Researcher: The target is a WXG100 family type VII secretion target from Nocardiaceae, possibly a single domain of it: MRKQMTQSRCAYRFSTLSESEAEFAVELDGLQTLATRLDGLIESIDRNVAELSAQAASVRSYWTGEAADAYTERHLAWHAAVSELTDEIFNVQARLRNAHHQYSDAVATNLRMLGRG

The starting binder is an antibody Fv, numbered sequentially along each chain: VH: EVQLVESGGGLVQPGGSLRLSCVASGFTFGYYQMNWVRQAPGKGLEWLSYISALSSRKYYADSVKGRFTISRDNAKNSMYLQMNSLRAEDTAVYYCVRKKRVFSKGIYISYFDSWGQGTLVTVSS VL: DIVMTQSPLSLPVTPGEPASISCRSSQSLQFTGKAYLDWYLQKPGQSPQLLIYLASNRFSGVPDRFSGSGSGTDFTLKISRVEAEDVGVYYCMQSYDLYTFGQGTRLEIK

Predicted complex (target, then binder):
């Protein structure tokens, strides 16, 4: 009874840590998936900025005057704001990478401490 | 013809302060994050700080965090580095650096594409 | 901060011979199948220029004799046949969490 309970407690603790390992693996996959989707968002943003900037330049080849200058100023401000947004997205990705690393290290450390290799 | 011109370097005593400037030309300054990188005599490159295009994000290397402050004035096409509590190990050439992002063949390439000539800071008794 | 360690720090080579530079990081730079490790070359009197991005991708205009490899914490830059124009200081740089350069490897002609 006592030895079986001791073995059961060890098996229960080991099983609980195995469930924790599976939970960490799901969280790590979620971080990778989110980071990959953010890459796609940045790509879409940069492509749209390039297209709109090319259109703005094309319009300016034939359109001049105060109204055209105002259009250019608004486009430049918009481009700068989008640049700020994409930098923030890059920083979110860096935070996701760092979180992924920290979780991966915690899982590896826990496995070594339990002797599972 | 992207140009970045640093200034404000000089000789300063330990514990002193110095403010570096970088004036940009040949591109739309407000579109780009800007960086400070230094190189101590006979040593390699050390990234110090960057500032986002509109200044909403500022980051620092641990070696200078709390002592150095990055700022920019987009109307003047200028970036600044305020350096306080200077130490002998801060002796270096300080470079203003633009980071560029290019989409090519389905991959984003983000790299330090334009560097100034540098300004020398010497911290010595 | 992530520590980047290069070896050797000085690399004299005979023209036409291969060269190899090692870079080691204090933590893995691997994420989503990408290794956040770049290589720069600073030629004498010039600004640093990108050679290799994301461990193994040659930047546009970089000759085929340059190649990058590695993953995790260990990375290598190889030059299959060194030319006189390859002289300079080579830096690895991590972009995983902010930026950190290695100490640099000075490549010189014997």
């Amino acid at each position: 009874m006592r030895k079986q309970m001791t073995q059961s407690r060890c098996a229960y603790r080991f099983s609980t840590l195995s469930e924790s390992e599976a939970e960490f693996a799901v969280e790590l996959d979620g971080l990778q998936t989110l980071a990959t989707r953010l890459d796609g968002l940045i790509e879409s943003i940069d492509r749209n900025v390039a297209e709109l900037s090319a259109q703005a330049a094309s319009v300016r080849s034939y359109w001049t005057g105060e109204a055209a200058d105002a259009y250019t100023e608004r486009h430049l401000a918009w481009h700068a704001a989008v640049s700020e947004l994409t930098d923030e997205i890059f920083n979110v990705q860096a935070r996701l990478r760092n979180a992924h690393h920290q979780y991966s290290d915690a899982v590896a450390t826990n496995l070594r401490m339990l002797g599972r290799g | 013809e992207v140009q970045l011109v640093e200034s404000g370097g000089g000789l300063v005593q330990p514990g002193g302060s110095l403010r570096l400037s970088c004036v940009a030309s040949g591109f739309t300054f407000g579109y780009y994050q800007m960086n400070w990188v230094r190189q101590a005599p006979g040593k390699g490159l050390e990234w110090l700080s960057y500032i986002s295009a509109l200044s909403s994000r500022k980051y620092y290397a641990d070696s200078v965090k709390g002592r150095f402050t990055i700022s920019r004035d987009n109307a003047k096409n200028s970036m600044y580095l305020q350096m306080n509590s200077l130490r002998a190990e801060d002796t270096a050439v300080y470079y203003c650096v633009r980071k560029k992002r290019v989409f090519s063949k389905g991959i984003y390439i983000s790299y330090f594409d334009s560097w100034g000539q540098g300004t020398l800071v010497t911290v010595s008794s | 901060d992530i520590v980047m360690t290069q070896s050797p720090l000085s690399l004299p080579v005979t023209p036409g011979e291969p060269a190899s530079i090692s870079c080691r990081s204090s933590q893995s730079l691997q994420f989503t199948g990408k290794a956040y490790l770049d290589w720069y070359l600073q030629k004498p009197g010039q600004s640093p220029q990108l050679l290799i991005y994301l461990a193994s991708n040659r930047f546009s205009g970089v000759p085929d004799r340059f190649s990058g490899s590695g993953s995790g914490t260990d990375f290598t830059l190889k030059i299959s046949r060194v030319e006189a124009e390859d002289v300079g200081v080579y830096y690895c740089m991590q972009s995983y969490d902010l930026y950190t350069f290695g100490q640099g490897t000075r490549l010189e002609i014997k």

Where does it sit?

Modeller: On a helical face of the target. Every structure and outcome here is computed by prediction, with nothing measured in an assay. VH CDR-H1 and CDR-H2 cover the target from L76 to N91, including the acidic E84, D87 and E88. CDR-H3 reaches target E43, D46 and F90. VL CDR-L1 and CDR-L3 meet target Q32, A35, D39, R97, H100 and H101.

Researcher: What does VH F103S do?

Modeller: It is predicted to improve binding, and the variant becomes the parent. Neither side chain makes a lasting target contact from this CDR-H3 position, so the contacts don't explain the gain.

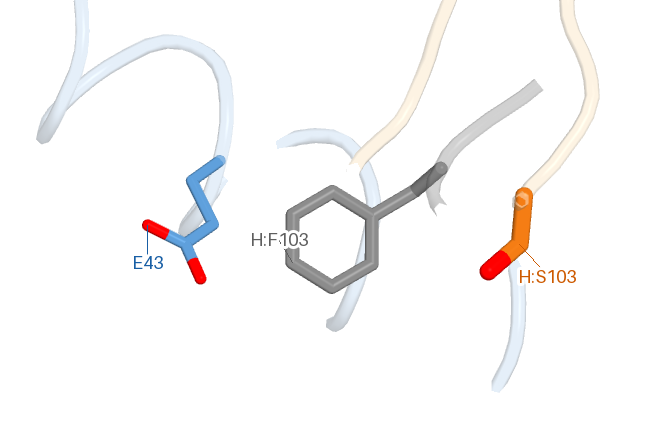
VH F103S with target E43, showing the old side chain in gray, the new one in orange and the target in blue. These views use one predicted model apiece and draw its polar contacts as dashes; the text follows the consensus of the predictions, so the two can differ.

Researcher: And VH Y50E/Y108F?

Modeller: The pair is predicted to impair binding, so the parent stays. Y50 in CDR-H2 lies against target D87 and hydrogen-bonds to it, whereas E50 loses touch with the target. F108 in CDR-H3 keeps the contact with target D46 and adds I42. Placing a carboxylate near D87 is the likelier problem, though neither mutation is isolated.

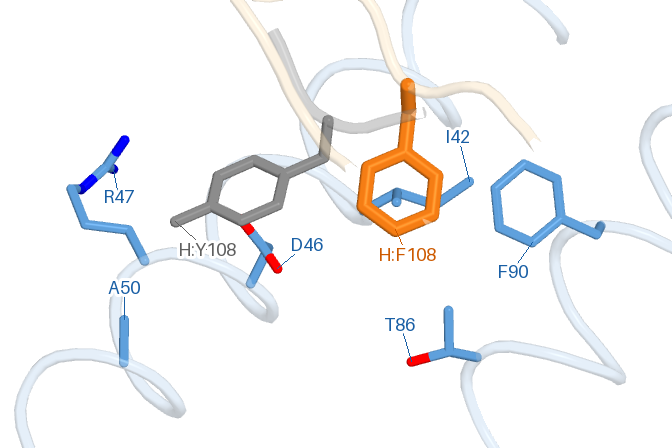
VH Y108F with target I42, D46, T86 and F90.

Researcher: How about VH Y31N/L54R?

Modeller: This variant is predicted to impair binding and is dropped. The Y31 ring in CDR-H1 covers target L76, H79 and A80. The smaller asparagine gains a hydrogen bond to the A80 backbone but no longer reaches L76. R54 keeps leucine's contacts with target A80 and E84 without forming a salt bridge. Reduced hydrophobic cover may be the cost.

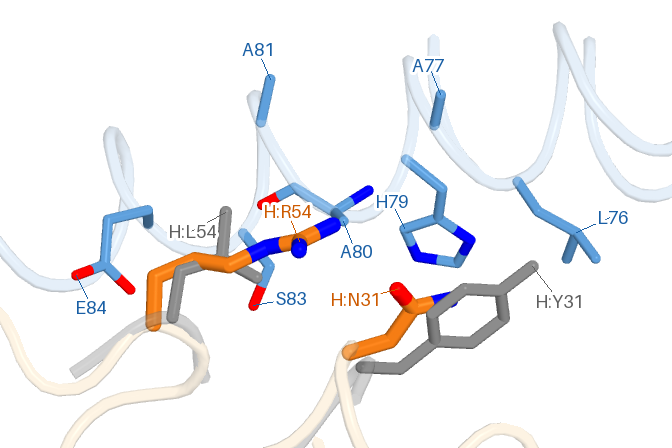
VH Y31N and L54R with target L76, H79, A80, S83 and E84.

Researcher: What about VH R101V/VL Q27G?

Modeller: Together they are predicted to impair binding, and neither is kept. Valine retains the CDR-H3 contact with target F90 but cannot replace arginine's salt bridge to D46. In CDR-L1, glycine gives up glutamine's contact with target H101. Either loss could account for the result.

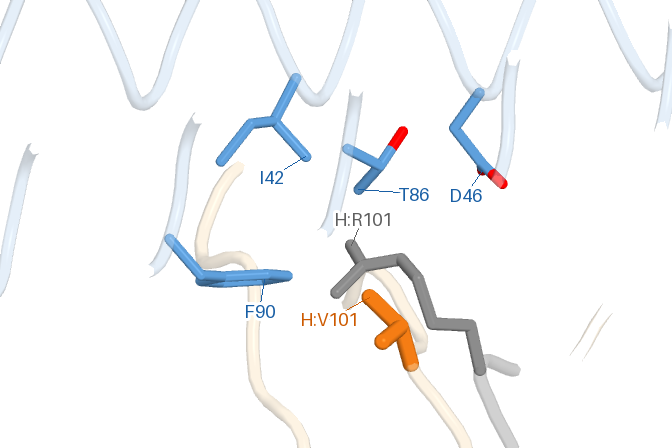
VH R101V with target I42, D46, T86 and F90.

Researcher: And VH A53P/VL T32A?

Modeller: These are predicted to improve binding, and both pass into the parent. Proline has no amide hydrogen, so the A53 backbone bond to target E84 goes, but its ring nestles against S83, E84 and D87 and may stiffen CDR-H2. VL A32 stays against target Q32 and adds a backbone hydrogen bond to it. The credit can't be divided between them.

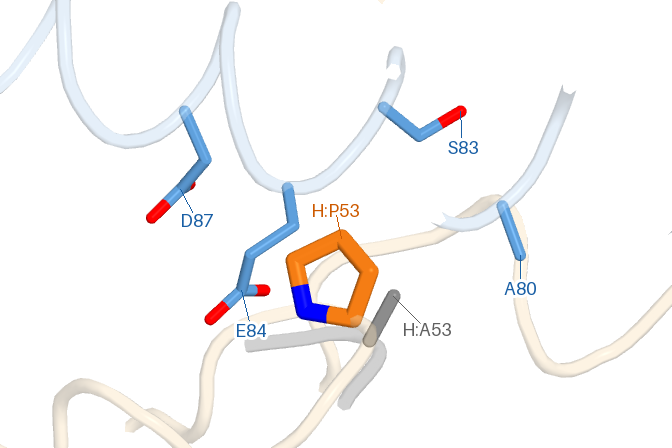
VH A53P with target A80, S83, E84 and D87.

Researcher: What happens with VH Q33E/L54I/G106L/VL F31K?

Modeller: The variant is predicted to impair binding severely and is discarded. It has no reliable placement on the target, so only the old contacts offer clues. VH Q33 hydrogen-bonds to target D87, which glutamate might repel. VL F31 lies among target Q32, A35, L96, R97 and H100, where lysine would replace a broad ring with a positive charge near R97. The mutations at VH L54, beside target A80 and E84, and G106, near E43, could contribute too.

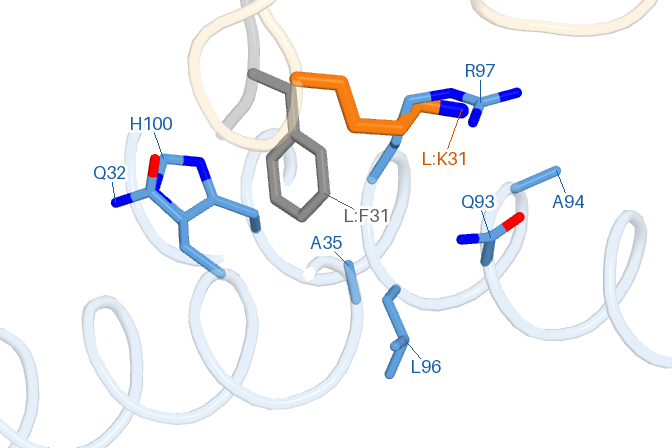
VL F31K, with the variant laid onto the earlier design's pose, among target Q32, A35, L96, R97 and H100.

Researcher: What does VH I107K do?

Modeller: Predicted binding is essentially unchanged, and the parent stays. Neither isoleucine nor lysine engages the target from this CDR-H3 position, so the added charge has no settled partner.

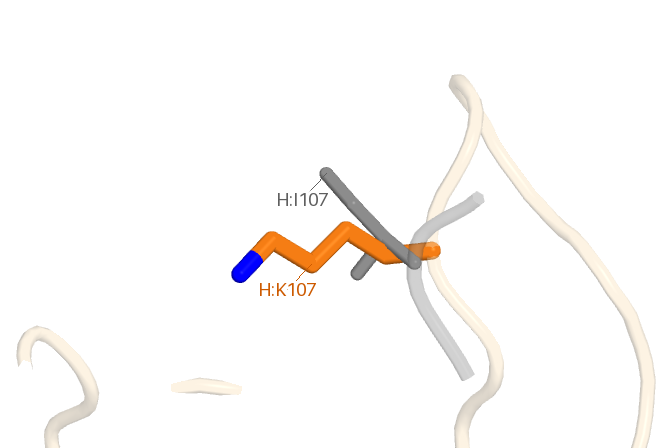
VH I107K, with no target residue close enough to draw.

Researcher: And VL G33R?

Modeller: It is predicted to leave binding about the same and isn't adopted. Its CDR-L1 neighbours contact the target, but this position does not, even with arginine's long reach.

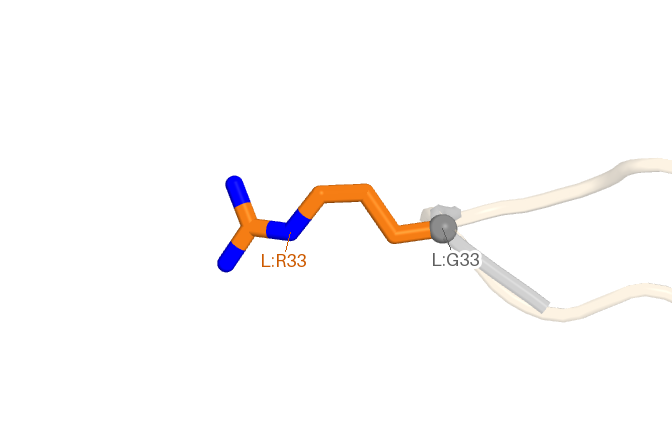
VL G33R, with no target residue nearby to show.

Researcher: How does VL D97S fare?

Modeller: Little change in binding is predicted, so the parent keeps D97. This CDR-L3 aspartate rests against target N98 and hydrogen-bonds to it, while serine only grazes it. That bond appears dispensable.

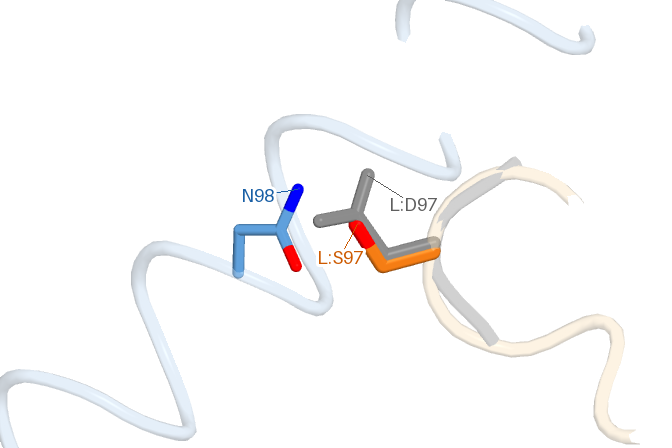
VL D97S with target N98.

Researcher: What about VH S52T/I107K?

Modeller: The pair is predicted to be neutral for binding and isn't carried forward. Threonine keeps serine's hydrogen bond to target E84 and adds contact with D87, while K107 brushes E43. Elsewhere, the bond from VH Q33 to target D87 disappears, so gains and losses may cancel.

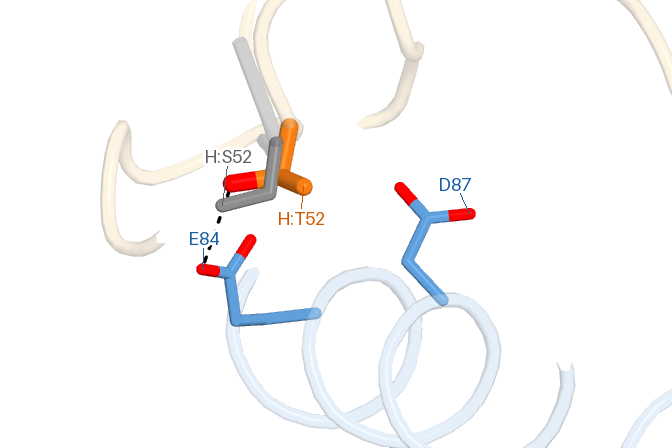
VH S52T with target E84 and D87.

Researcher: And VH R101W/VL Y96R?

Modeller: That combination is predicted to impair binding drastically, leaving no trustworthy pose, and the parent stands. VH R101 pairs with target D46, hydrogen-bonds to T86 and lies along I42 and F90. Tryptophan is bulkier and cannot form the salt bridge. VL Y96 in CDR-L3 hydrogen-bonds with target R97 and leans on R97 and H101, where another arginine could be repelled. Either mutation might be responsible.

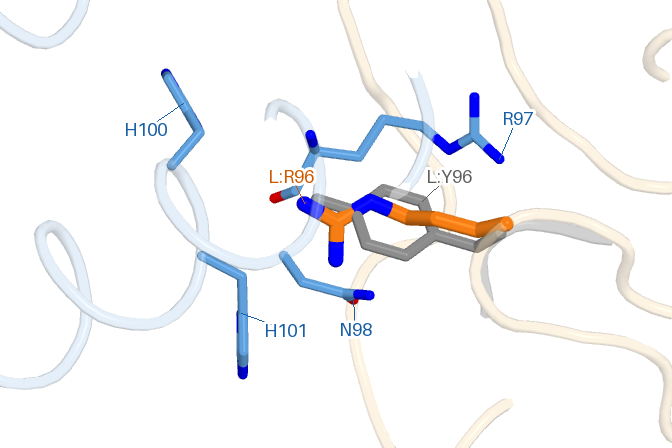
VL Y96R, with the variant laid onto the earlier design's pose, beside target R97, N98, H100 and H101.

Researcher: What does VL S95H do?

Modeller: Binding is predicted to hold level, and the parent is retained. This CDR-L3 residue bonds to target R97 through its backbone, which histidine does too. That probably explains why the side chain swap matters so little.

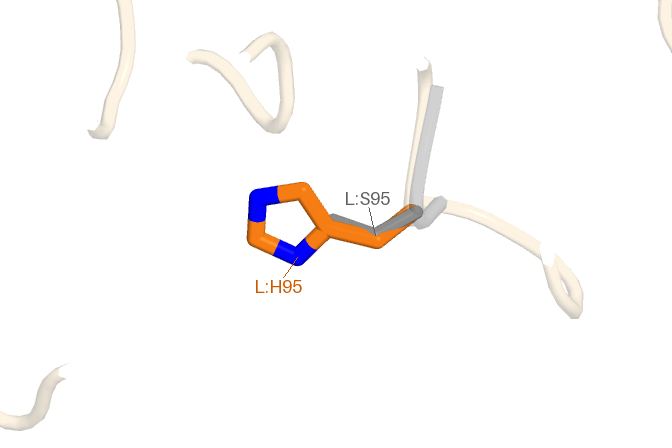
VL S95H, with no target residue near enough to be drawn.

Researcher: How about VH Y50D/S55Y/VL Q27T/D97N?

Modeller: The set is predicted to impair binding and is left behind. In this parent VH Y50 hydrogen-bonds to target N91, a link aspartate loses. VL T27 still bonds to target H101 but no longer rests against it. VL N97 preserves the contacts with target N98, and VH Y55, like serine, only skims E84. As with Y50E, an acid near the target's acidic stretch is a suspect, though again not isolated.

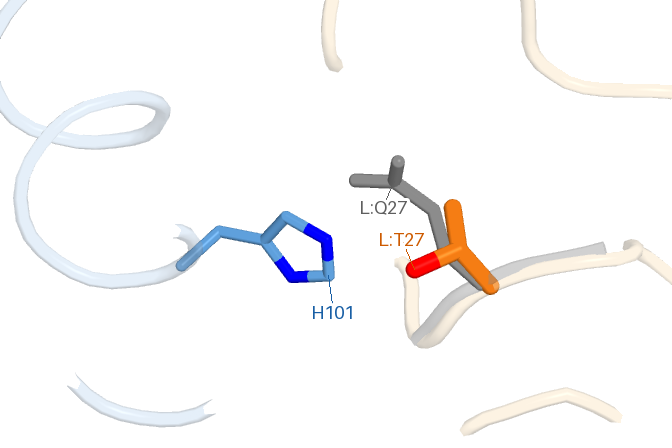
VL Q27T with target H101.

Researcher: And VH S56H/G106S/VL F31S/D97N?

Modeller: These are predicted to impair binding greatly, so none is kept. VL S31 touches only target R97, abandoning Q32, A35, L96 and H100. VH H56 still hydrogen-bonds to target E84 but loses the backbone bond, and VL N97 slips away from target N98. VH S106 stays at the fringe of target E43, while VH R101 loses I42 and F90. Removing the F31 ring is a plausible main cause, consistent with the variant containing F31K.

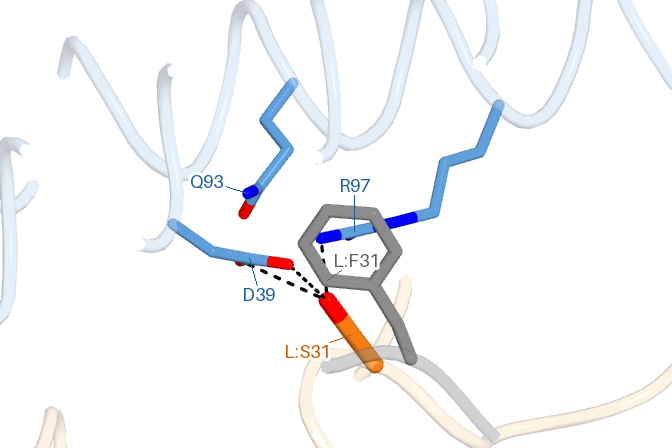
VL F31S, with the old binder laid onto the new pose, near target D39, Q93 and R97.

Researcher: What happens with VH S52T/S56A/I107K/S110L?

Modeller: This variant is predicted to improve binding and becomes the parent. In CDR-H3, leucine reaches target F90, which serine did not, and VH Y108 now touches F90 as well. A56 gives up a side-chain hydrogen bond to target E84 but keeps the backbone one and sits snugly against it. T52 again adds target D87, and K107 grazes D39. Since S52T/I107K was neutral on the same parent, the gain probably depends on S56A, S110L or both.

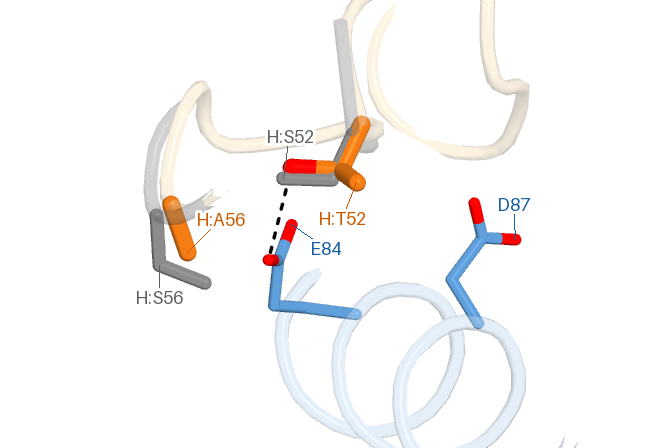
VH S52T and S56A with target E84 and D87.

Researcher: What about VL K34N/Y36V?

Modeller: The pair is predicted to impair binding sharply and is set aside. Asparagine loses the K34 salt bridge to target D39. Y36 both hydrogen-bonds to target R97 and lies against it, while valine hardly reaches it. The backbone bond from VL A32 to target Q32 goes too, suggesting that CDR-L1 loosens more widely.

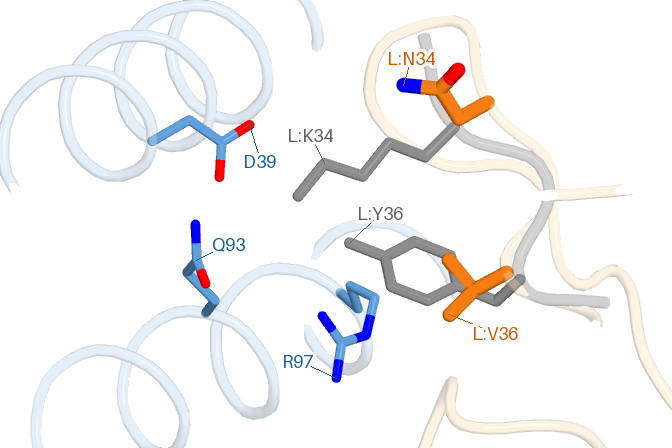
VL Y36V and K34N with target D39, Q93 and R97.

Researcher: And VH T52S/L110V?

Modeller: No appreciable change in binding is predicted, and the parent stays. Serine keeps the contacts with target E84 and D87, and valine still meets F90. Both positions seem to accept a smaller residue of similar chemistry.

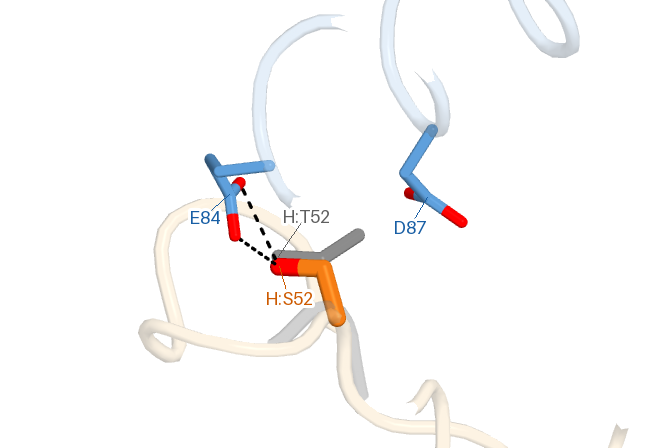
VH T52S with target E84 and D87.

Researcher: Which design is best overall?

Modeller: The one carrying VH S52T/A53P/S56A/F103S/I107K/S110L/VL T32A. It is predicted to bind far better than the start, with a confidently modelled interface: VH: EVQLVESGGGLVQPGGSLRLSCVASGFTFGYYQMNWVRQAPGKGLEWLSYITPLSARKYYADSVKGRFTISRDNAKNSMYLQMNSLRAEDTAVYYCVRKKRVSSKGKYILYFDSWGQGTLVTVSS VL: DIVMTQSPLSLPVTPGEPASISCRSSQSLQFAGKAYLDWYLQKPGQSPQLLIYLASNRFSGVPDRFSGSGSGTDFTLKISRVEAEDVGVYYCMQSYDLYTFGQGTRLEIK

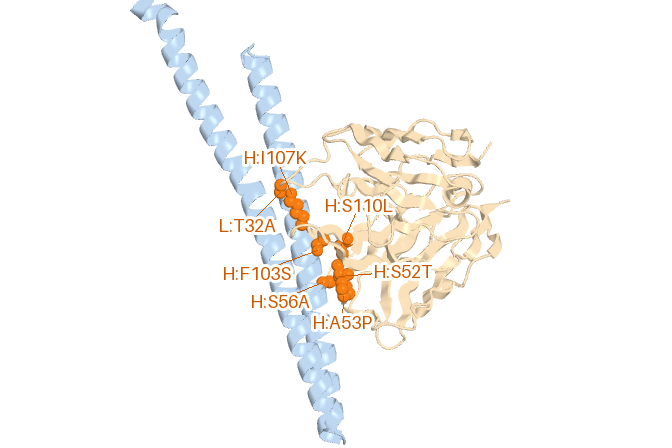
The whole final complex, with the target in pale blue, the binder in pale orange and side chains that differ from the start as orange spheres.

Researcher: So what does this target want from a binder?

Modeller: The predictions favor positive charges opposite its acids: VL K34 at target D39, VH R101 at D46 and VH R57 at E88, although R57 is never varied. They favor aromatic rings at VL F31, Y36 and Y96 around target R97, and at VH Y31 over target H79 and A80.

Around target E84 and D87, they favor a compact CDR-H2, with serine or threonine at VH 52, proline at 53, leucine at 54 and alanine at 56, supported by neutral hydrogen-bonding residues such as VH Q33 and Y50. At target F90, they favor nonpolar contact from VH Y108 and a leucine or valine at VH 110. Serine is preferred to phenylalanine at VH 103 for no visible reason, while VH 107 and VL 33, 95 and 97 tolerate the substitutions tried.

Most of these preferences are inferred from combined mutations. With that caution, the predictions argue against acids at VH 33 or 50, positive charges at VL 31 or 96, shrinking the rings around target R97, and giving up the salt bridges to target D39 and D46.